The binder covers a surface of a bacterial acyl dehydratase where the exposed edge of a β-strand runs beside a largely hydrophobic patch of helices and loops. All structures and outcomes described here are computed predictions, and none comes from a laboratory measurement.

The target sequence is: MLDASAVGHASTPVEAAVEPGRLRAFLDAIGETSPVYRDPAAAAAAGFRGLPVPPTYLFCLEMMDAADPFELLGDLGIDLSTILHGEQSFAYHAPAVVGDRLRFASRVVSVTEKKGGALVLVGVETAVTTDAGLPIADCARTIVVRNGRPR

The starting design, a minibinder of 79 residues, is: MKKVHFPLYDEDADDLKKSQIKKLEKLLEEYPQVSPKVRKKVKEVAKHYQEGGKEVIKELWILDFAIDTLEAEKQLKKQ

In silico complex, binder last:
Amino acid sequence: MLDASAVGHASTPVEAAVEPGRLRAFLDAIGETSPVYRDPAAAAAAGFRGLPVPPTYLFCLEMMDAADPFELLGDLGIDLSTILHGEQSFAYHAPAVVGDRLRFASRVVSVTEKKGGALVLVGVETAVTTDAGLPIADCARTIVVRNGRPR
Amino acid sequence: MKKVHFPLYDEDADDLKKSQIKKLEKLLEEYPQVSPKVRKKVKEVAKHYQEGGKEVIKELWILDFAIDTLEAEKQLKKQ
């Protein structure tokens, strides 16, 4: 039963490295040609400590490198056919750069019903830090679950 | 501290995979710089969304995050 007792539930932290080859493939895939992501001199001129990643790349890494990217939802008994990736907000403290090793720690922070229980909104917060403990970003996201989970 | 926000896209959707596909298609219209390879992948996933399970959802979310970077860059530039 998905309800407020889920608040505080945490999944296994995900660890990922910012590798130059994967980043370049990502930039090519989305047509991002800014020199800041590819040229160390351009990155340094823009004030970065290395080649920075684009804003949502962190969460692509989390999805790719997690042993089970849906662990949190599975622990809550959520059928993936019933979910929508709802609202999300990112707060950035410092840029991640090529060579960083990152840790993603996620937990449930809220469970809210809408439309008379037809929708259940699960609030999840993810803290992203380097292996040295440098805060990189926080993601606050809402996962929308339709009432009456399909089979 | 800089913030990026993505609102809820389609709260009335009957099928969440279909809703995510529609969101991706709208983003691809907005961002013509996205490569033909990604555009082809979105079309391929759209053909198979009814058959898909965990792996299809994973693919959809990664594609969504990847394209969302372009929208996030716009928001960050305004700050």
């Amino acid at each position: 039963m998905l309800d407020a007792s889920a608040v505080g539930h945490a999944s296994t932290p995900v660890e990922a490295a910012v590798e130059p080859g994967r980043l370049r493939a990502f930039l090519d895939a989305i047509g991002e040609t800014s020199p800041v992501y590819r040229d160390p001199a351009a990155a340094a001129a823009a004030g970065f400590r290395g080649l920075p990643v684009p804003p949502t790349y962190l969460f692509c890494l989390e999805m790719m490198d997690a042993a089970d990217p849906f662990e949190l939802l599975g622990d809550l008994g959520i059928d993936l056919s019933t979910i929508l990736h709802g609202e999300q907000s990112f707060a950035y403290h410092a840029p991640a750069v090529v060579g960083d090793r990152l840790r993603f720690a996620s937990r449930v922070v809220s469970v809210t019903e809408k439309k008379g229980g037809a929708l259940v909104l699960v609030g999840v917060e993810t803290a992203v830090t380097t292996d040295a403990g440098l805060p990189i970003a926080d993601c606050a996201r809402t996962i929308v679950v339709r009432n009456g989970r399909p089979r | 501290m800089k913030k990026v926000h993505f609102p809820l896209y389609d709260e009335d959707a009957d099928d969440l995979k279909k809703s995510q596909i529609k969101k991706l298609e709208k983003l691809l219209e907005e961002y013509p710089q996205v490569s033909p390879k990604v555009r082809k992948k979105v079309k391929e996933v759209a053909k198979h969304y009814q058959e898909g399970g965990k792996e299809v959802i994973k693919e959809l979310w990664i594609l969504d995050f990847a394209i969302d970077t372009l929208e996030a860059e716009k928001q960050l530039k305004k700050q």

The binder's first strand pairs with the target edge from Q88 to Y92. Its third helix lays W61, F65 and T69 across the neighboring patch, and a loop reaches target A29, I30 and G31. Each variant is made from and compared with the best design so far, called the reference, which is initially the starting design.

The first variant combines Q33F and K54Y. Binder Q33 rests against target G31, while K54, on the third helix, forms a salt bridge with target D68 and touches target F70 and L80. Predicted binding is far weaker, and the binder can no longer be placed reliably. Losing the salt bridge is a plausible cause, but so is fitting a bulky ring into the loop.

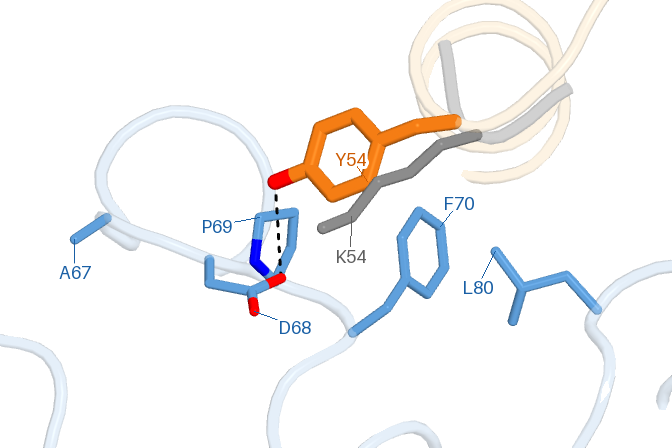
K54Y, with the old side chain in gray, the new one in orange, and target residues including D68, F70 and L80 in blue. Throughout, dashed lines are the polar contacts of just the one model drawn; the text counts only contacts that most of the models share.

K2N and D14Y alter a strand residue whose backbone hydrogen-bonds to target Y92 and a loop residue that grazes target R146. The variant is about level with the reference by the score and is not kept. Both contacts persist, as one might expect: a bond between backbones does not directly involve the side chain.

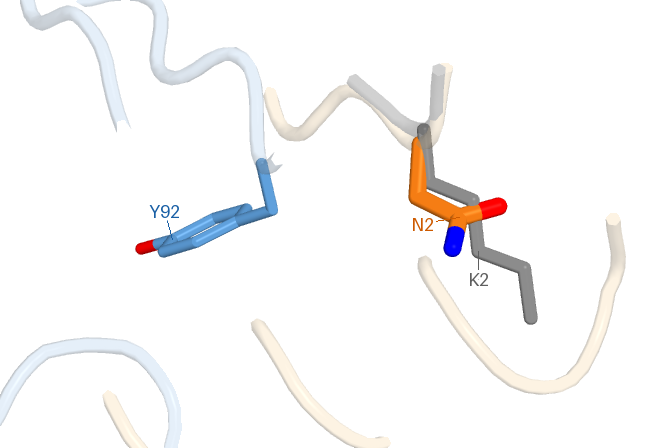
K2N beside target Y92.

K2R changes the same strand position opposite target Y92, together with V34A, where the valine leans on target I30. This variant underperforms badly in silico and yields no trustworthy pose. Since arginine resembles lysine and asparagine is tolerated there, suspicion falls on the shortened hydrophobic side chain at binder position 34, though that replacement is not tested alone.

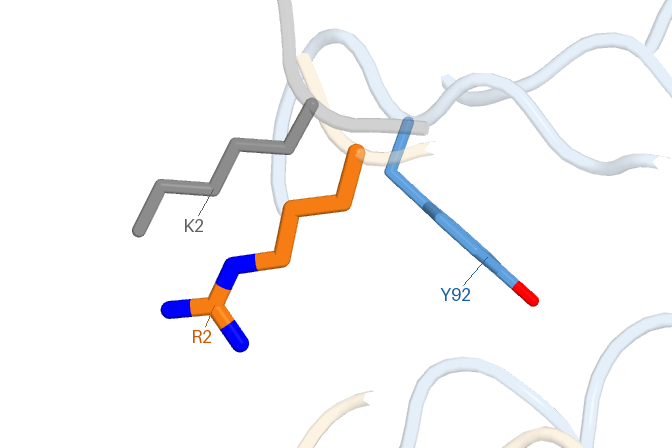
K2R beside target Y92.

V4F and T69W enlarge two interface residues. Binder V4 lies against target F90 and Y92, and T69 hydrogen-bonds to target T56 amid target F26, I30 and P54. The pair is predicted to be harmless, but the reference stands. F4 adds contact with target P55, while W69 gives up the T56 bonds, reaches target Y37 and hydrogen-bonds to target E32. Binder L8 gains a backbone bond to target G86, but W61 and F65 lose target M63, so gains and losses may cancel.

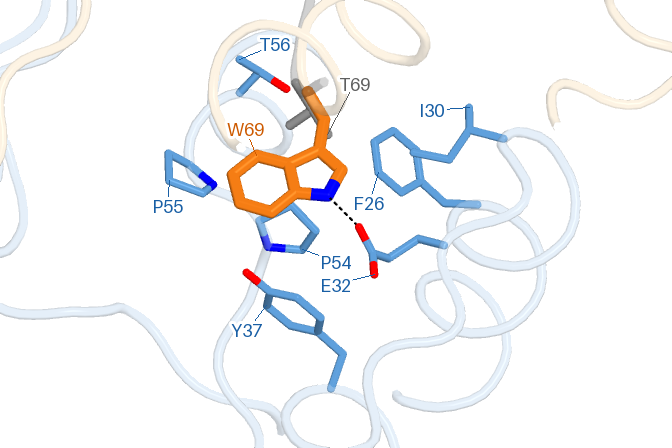
T69W among target F26, I30, E32, Y37, P54, P55 and T56.

S19R changes a first-helix residue with no lasting target contact, and D64E lengthens a third-helix residue that only brushes target H85. Predicted affinity is essentially unchanged, and neither is retained. R19 finds no partner and E64 remains at the fringe of target H85, leaving the interface much as it was.

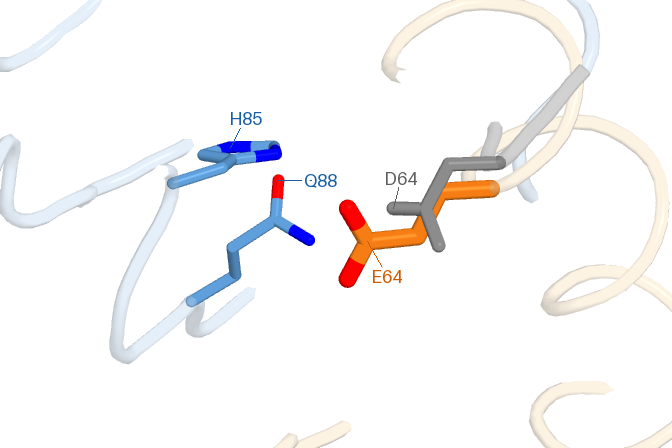
D64E near target H85 and Q88.

In the variant carrying D10L and Q20K, the original loop aspartate has no steady partner on the target, and the first-helix glutamine makes only glancing contact with target H85. It performs like the reference in silico and is set aside. Neither new side chain engages the target any further, and an added contact between binder L8 and target E87 seems to count for little.

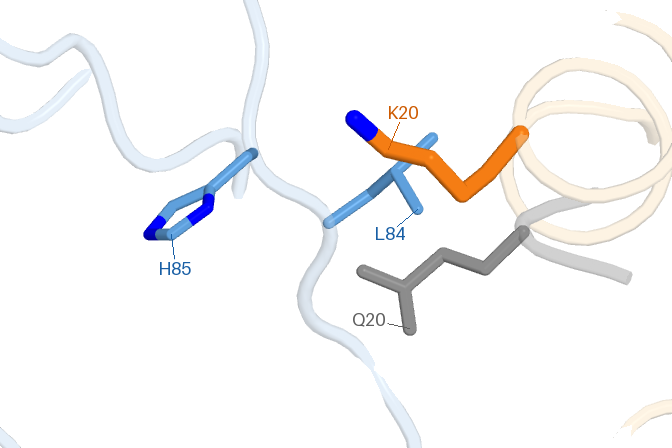
Q20K near target L84 and H85.

K58H and L70A both fall on the third helix, where K58 lies along target M63, P69 and F70, and L70 covers target I30. Predicted affinity decreases sharply, with no dependable pose to inspect. Lysine's long carbon chain can serve as a hydrophobic surface, so either replacement may remove useful packing.

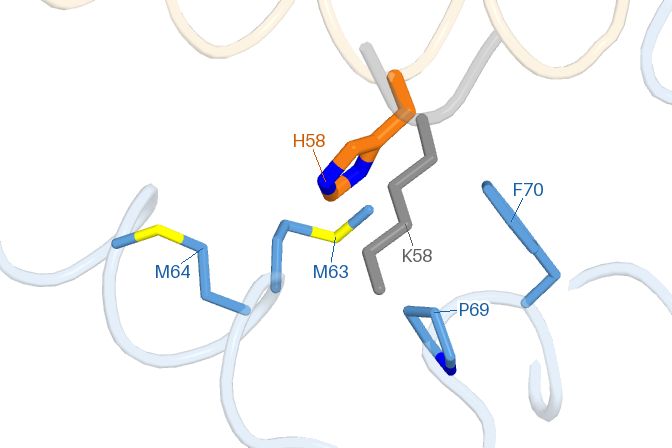
K58H with target M63, M64, P69 and F70.

Next come H5K and K37E. Binder H5 touches target E87 and hydrogen-bonds to target S89, whereas K37, on the second helix, makes no consistent contact. The variant roughly ties with the reference by the score and is not adopted. K5 trades the hydrogen bond for a salt bridge to target E87, and binder E11 gains one to target K114. Such bridges may be worth little where water competes for the charges.

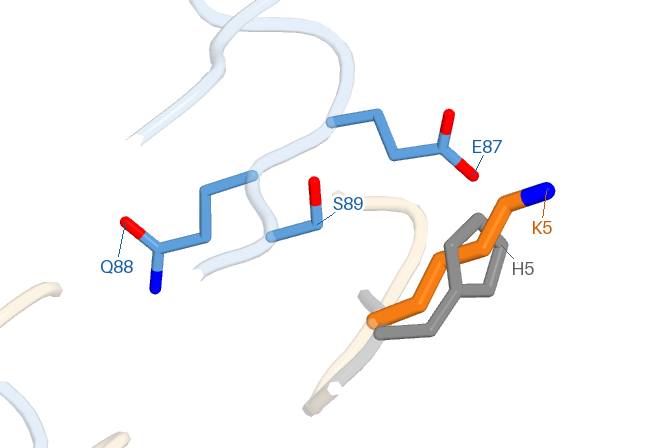
H5K beside target E87, Q88 and S89.

L8V shortens a loop residue that sits against target G86, and I67M changes a helix residue outside the interface. Predicted binding is about as strong as before, so the reference stays. V8 still meets target G86 and M67 remains uninvolved, suggesting that a smaller aliphatic side chain suffices at position 8.

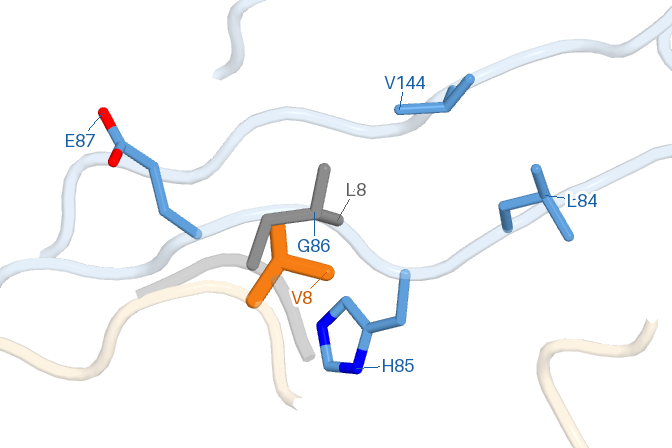
L8V near target L84, H85, G86, E87 and V144.

Q33N and L70P replace binder residues that touch target G31 and I30, respectively. The result is far inferior by the score. N33 only skims target I30, P70 has no stable contact, and binder T69 loses hydrogen bonds to target T56 along with its packing against target F26. Proline lacks the amide hydrogen that a helix needs, so it probably distorts this turn, although Q33N may contribute.

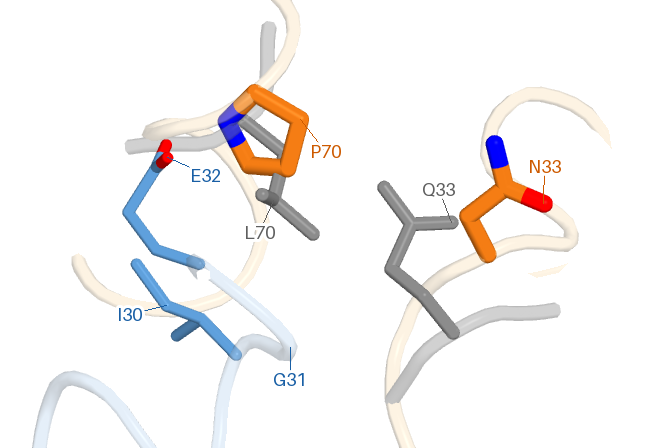
Q33N and L70P with target I30, G31 and E32.

F65L and T69N lie one turn apart on the third helix. F65 nestles among target F59, M63, H85, Q88 and F90, and both residues hydrogen-bond to target T56. The variant outperforms the reference in silico and takes its place. L65 loses target M63 but keeps the other partners, N69 retains side-chain hydrogen bonds to target T56, and both now pack against that threonine. The helix may fit more snugly there, but the credit cannot be divided between the replacements.

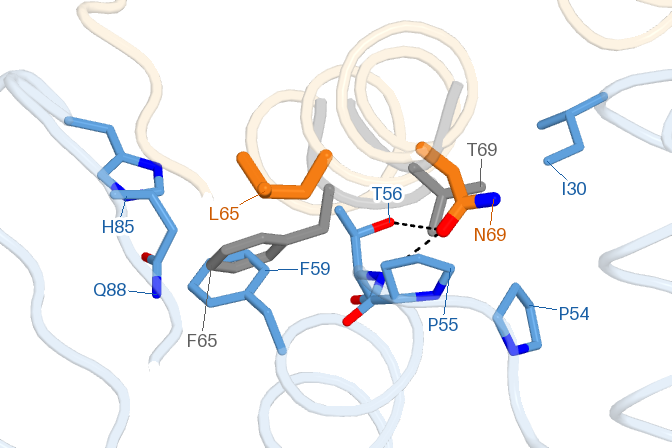
F65L and T69N among target I30, P54, P55, T56, F59, H85 and Q88.

On this new reference, K2L and D15W change the lysine whose backbone pairs with target Y92 and a loop aspartate that touches target R151. Predicted binding is weaker. L2 now pairs with target F90 and contacts target P55, while binder V4 and F6 lose their packing against target Y92 and F90, respectively. W15 holds no target contact. The strand appears to slip out of register, perhaps because leucine favors the hydrophobic spot that V4 normally fills.

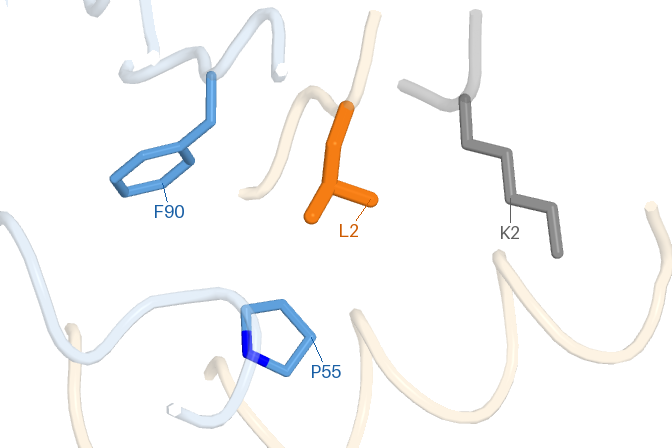
K2L near target P55 and F90, with the old binder superimposed on the new pose.

L65R and E73F return to the third helix. L65 is surrounded by target T56, F59, H85, Q88 and F90, while E73 hydrogen-bonds to target Y37, touches target P55 and lies near the like charge of target E32. Together they are predicted to be harmful. R65 hydrogen-bonds to target G86 and Q88 but no longer packs against T56 or F90, and F73 swaps its hydrogen bond for broader packing. Burying a charge at position 65 is a likely cost, though the lost Y37 bond could also matter.

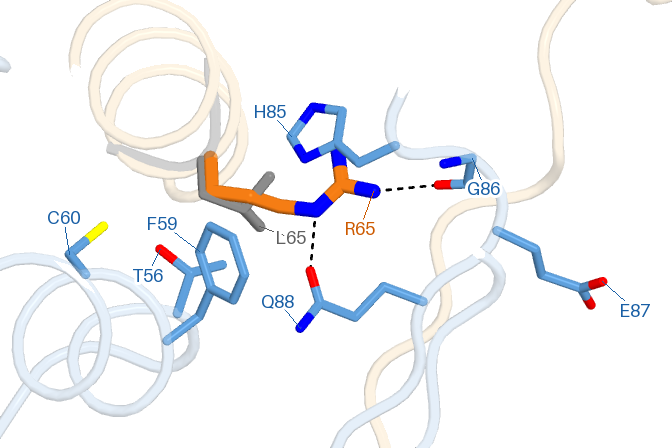
L65R with target T56, F59, H85, G86 and Q88.

Q20E is paired with D64E. In the reference, Q20 is just within reach of target L84 and H85, and D64 has no persistent contact. Predicted affinity increases, and this variant becomes the reference. E20 rests on target H85 and hydrogen-bonds to its backbone, E64 bonds to the same histidine, and binder K17 gains a bond to the backbone of target I83. D64E brought no gain alongside S19R, so the benefit may come from E20, from the two glutamates together, or from the helix now carrying L65 and N69.

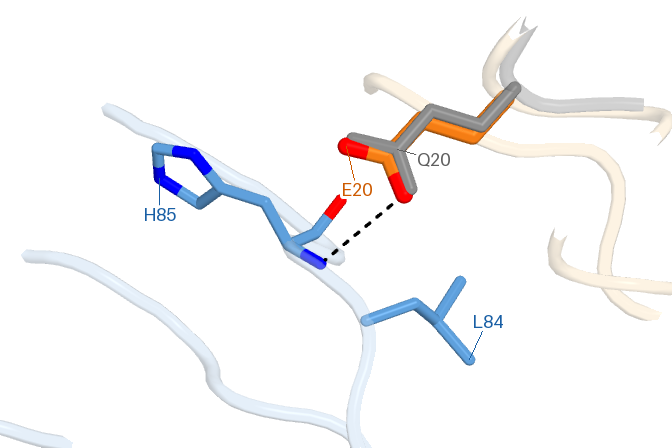
Q20E beside target L84 and H85.

L8H and G52I both affect loops. Binder L8 now lies along target H85, G86 and E87, with a backbone bond to G86, while G52 hardly meets target L80 and S81. The variant underperforms by a wide margin in silico. H8 keeps the backbone bond and adds another hydrogen bond to target G86, and I52 touches target S81, but binder H5 and F6 lose some of their packing. A polar ring may disturb the adjoining strand, or the other loop may need glycine's flexibility. The contacts alone do not explain so large a drop.

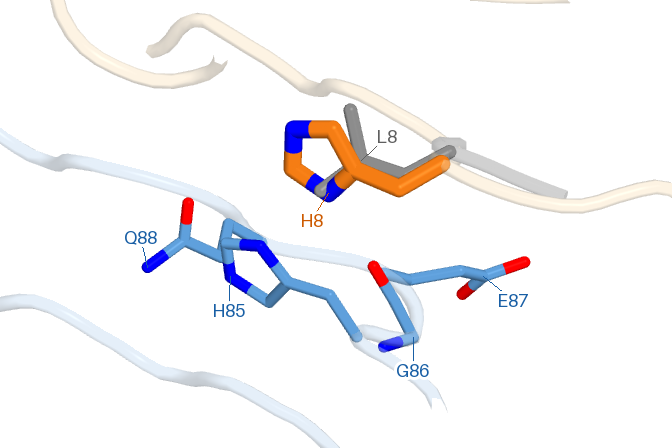
L8H with target H85, G86, E87 and Q88.

H5Y replaces a strand residue that rests on target S89, and E73R reverses the charge of the glutamate that bonds to target Y37 near target E32. Predicted affinity holds about steady, and the reference is kept. Y5 hydrogen-bonds to target E87, and R73 forms a salt bridge with target E32 but loses the hydrogen bond to Y37. One polar interaction may simply be standing in for another.

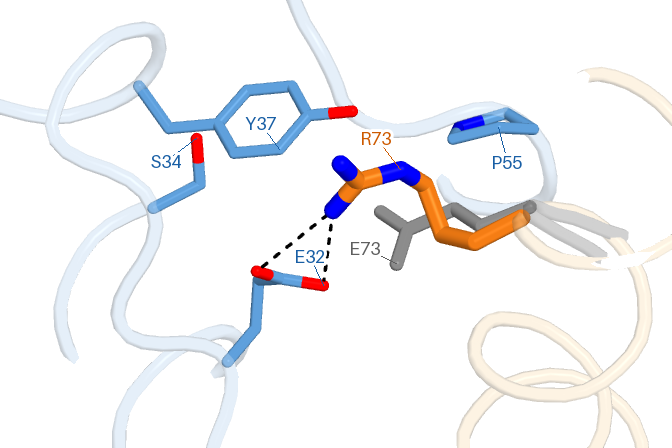
E73R near target E32, S34, Y37 and P55.

The best design overall carries Q20E, D64E, F65L and T69N. It is far superior to the start by the score, and its interface is predicted with confidence. Its sequence is: MKKVHFPLYDEDADDLKKSEIKKLEKLLEEYPQVSPKVRKKVKEVAKHYQEGGKEVIKELWILELAIDNLEAEKQLKKQ

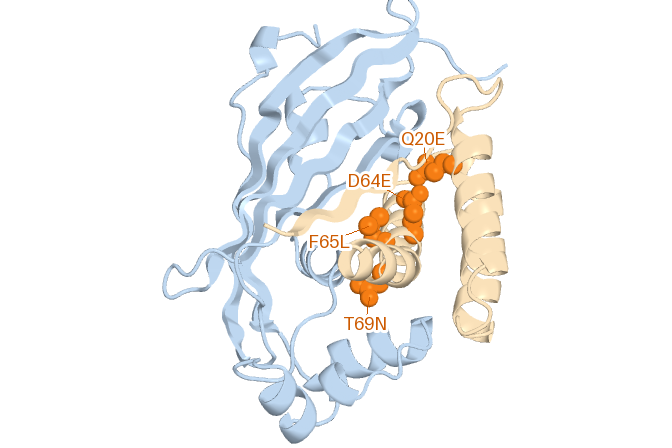
The final complex, with the target in pale blue, the binder in pale orange, and the side chains that differ from the start as orange spheres.

Against this target, the predictions favor a binder strand held in register with the target edge from G86 to Y92, with hydrophobic side chains at binder positions 4 and 6 and an aliphatic one at 8. Beside it, they favor a helix whose I57, W61, I62 and the carbon chain of K58 cover the patch around target M63 and F70, with K54 paired to target D68. The preferred combinations are leucine at binder position 65 with asparagine at 69 around target T56, and glutamates at 20 and 64 bonding to target H85. Binder V34 and L70 appear worth keeping as hydrophobic cover for target I30, while extra salt bridges at the rim bring no evident predicted gain.

Because the replacements come in pairs, the warnings are inferences. The predictions argue against proline in the interface helix, a charge at binder position 65, smaller side chains at 34 or 70, and a hydrophobic residue at 2 that could shift the strand. They also disfavor aromatic rings at 33 and 54 together, and histidine at 8 combined with isoleucine in place of G52.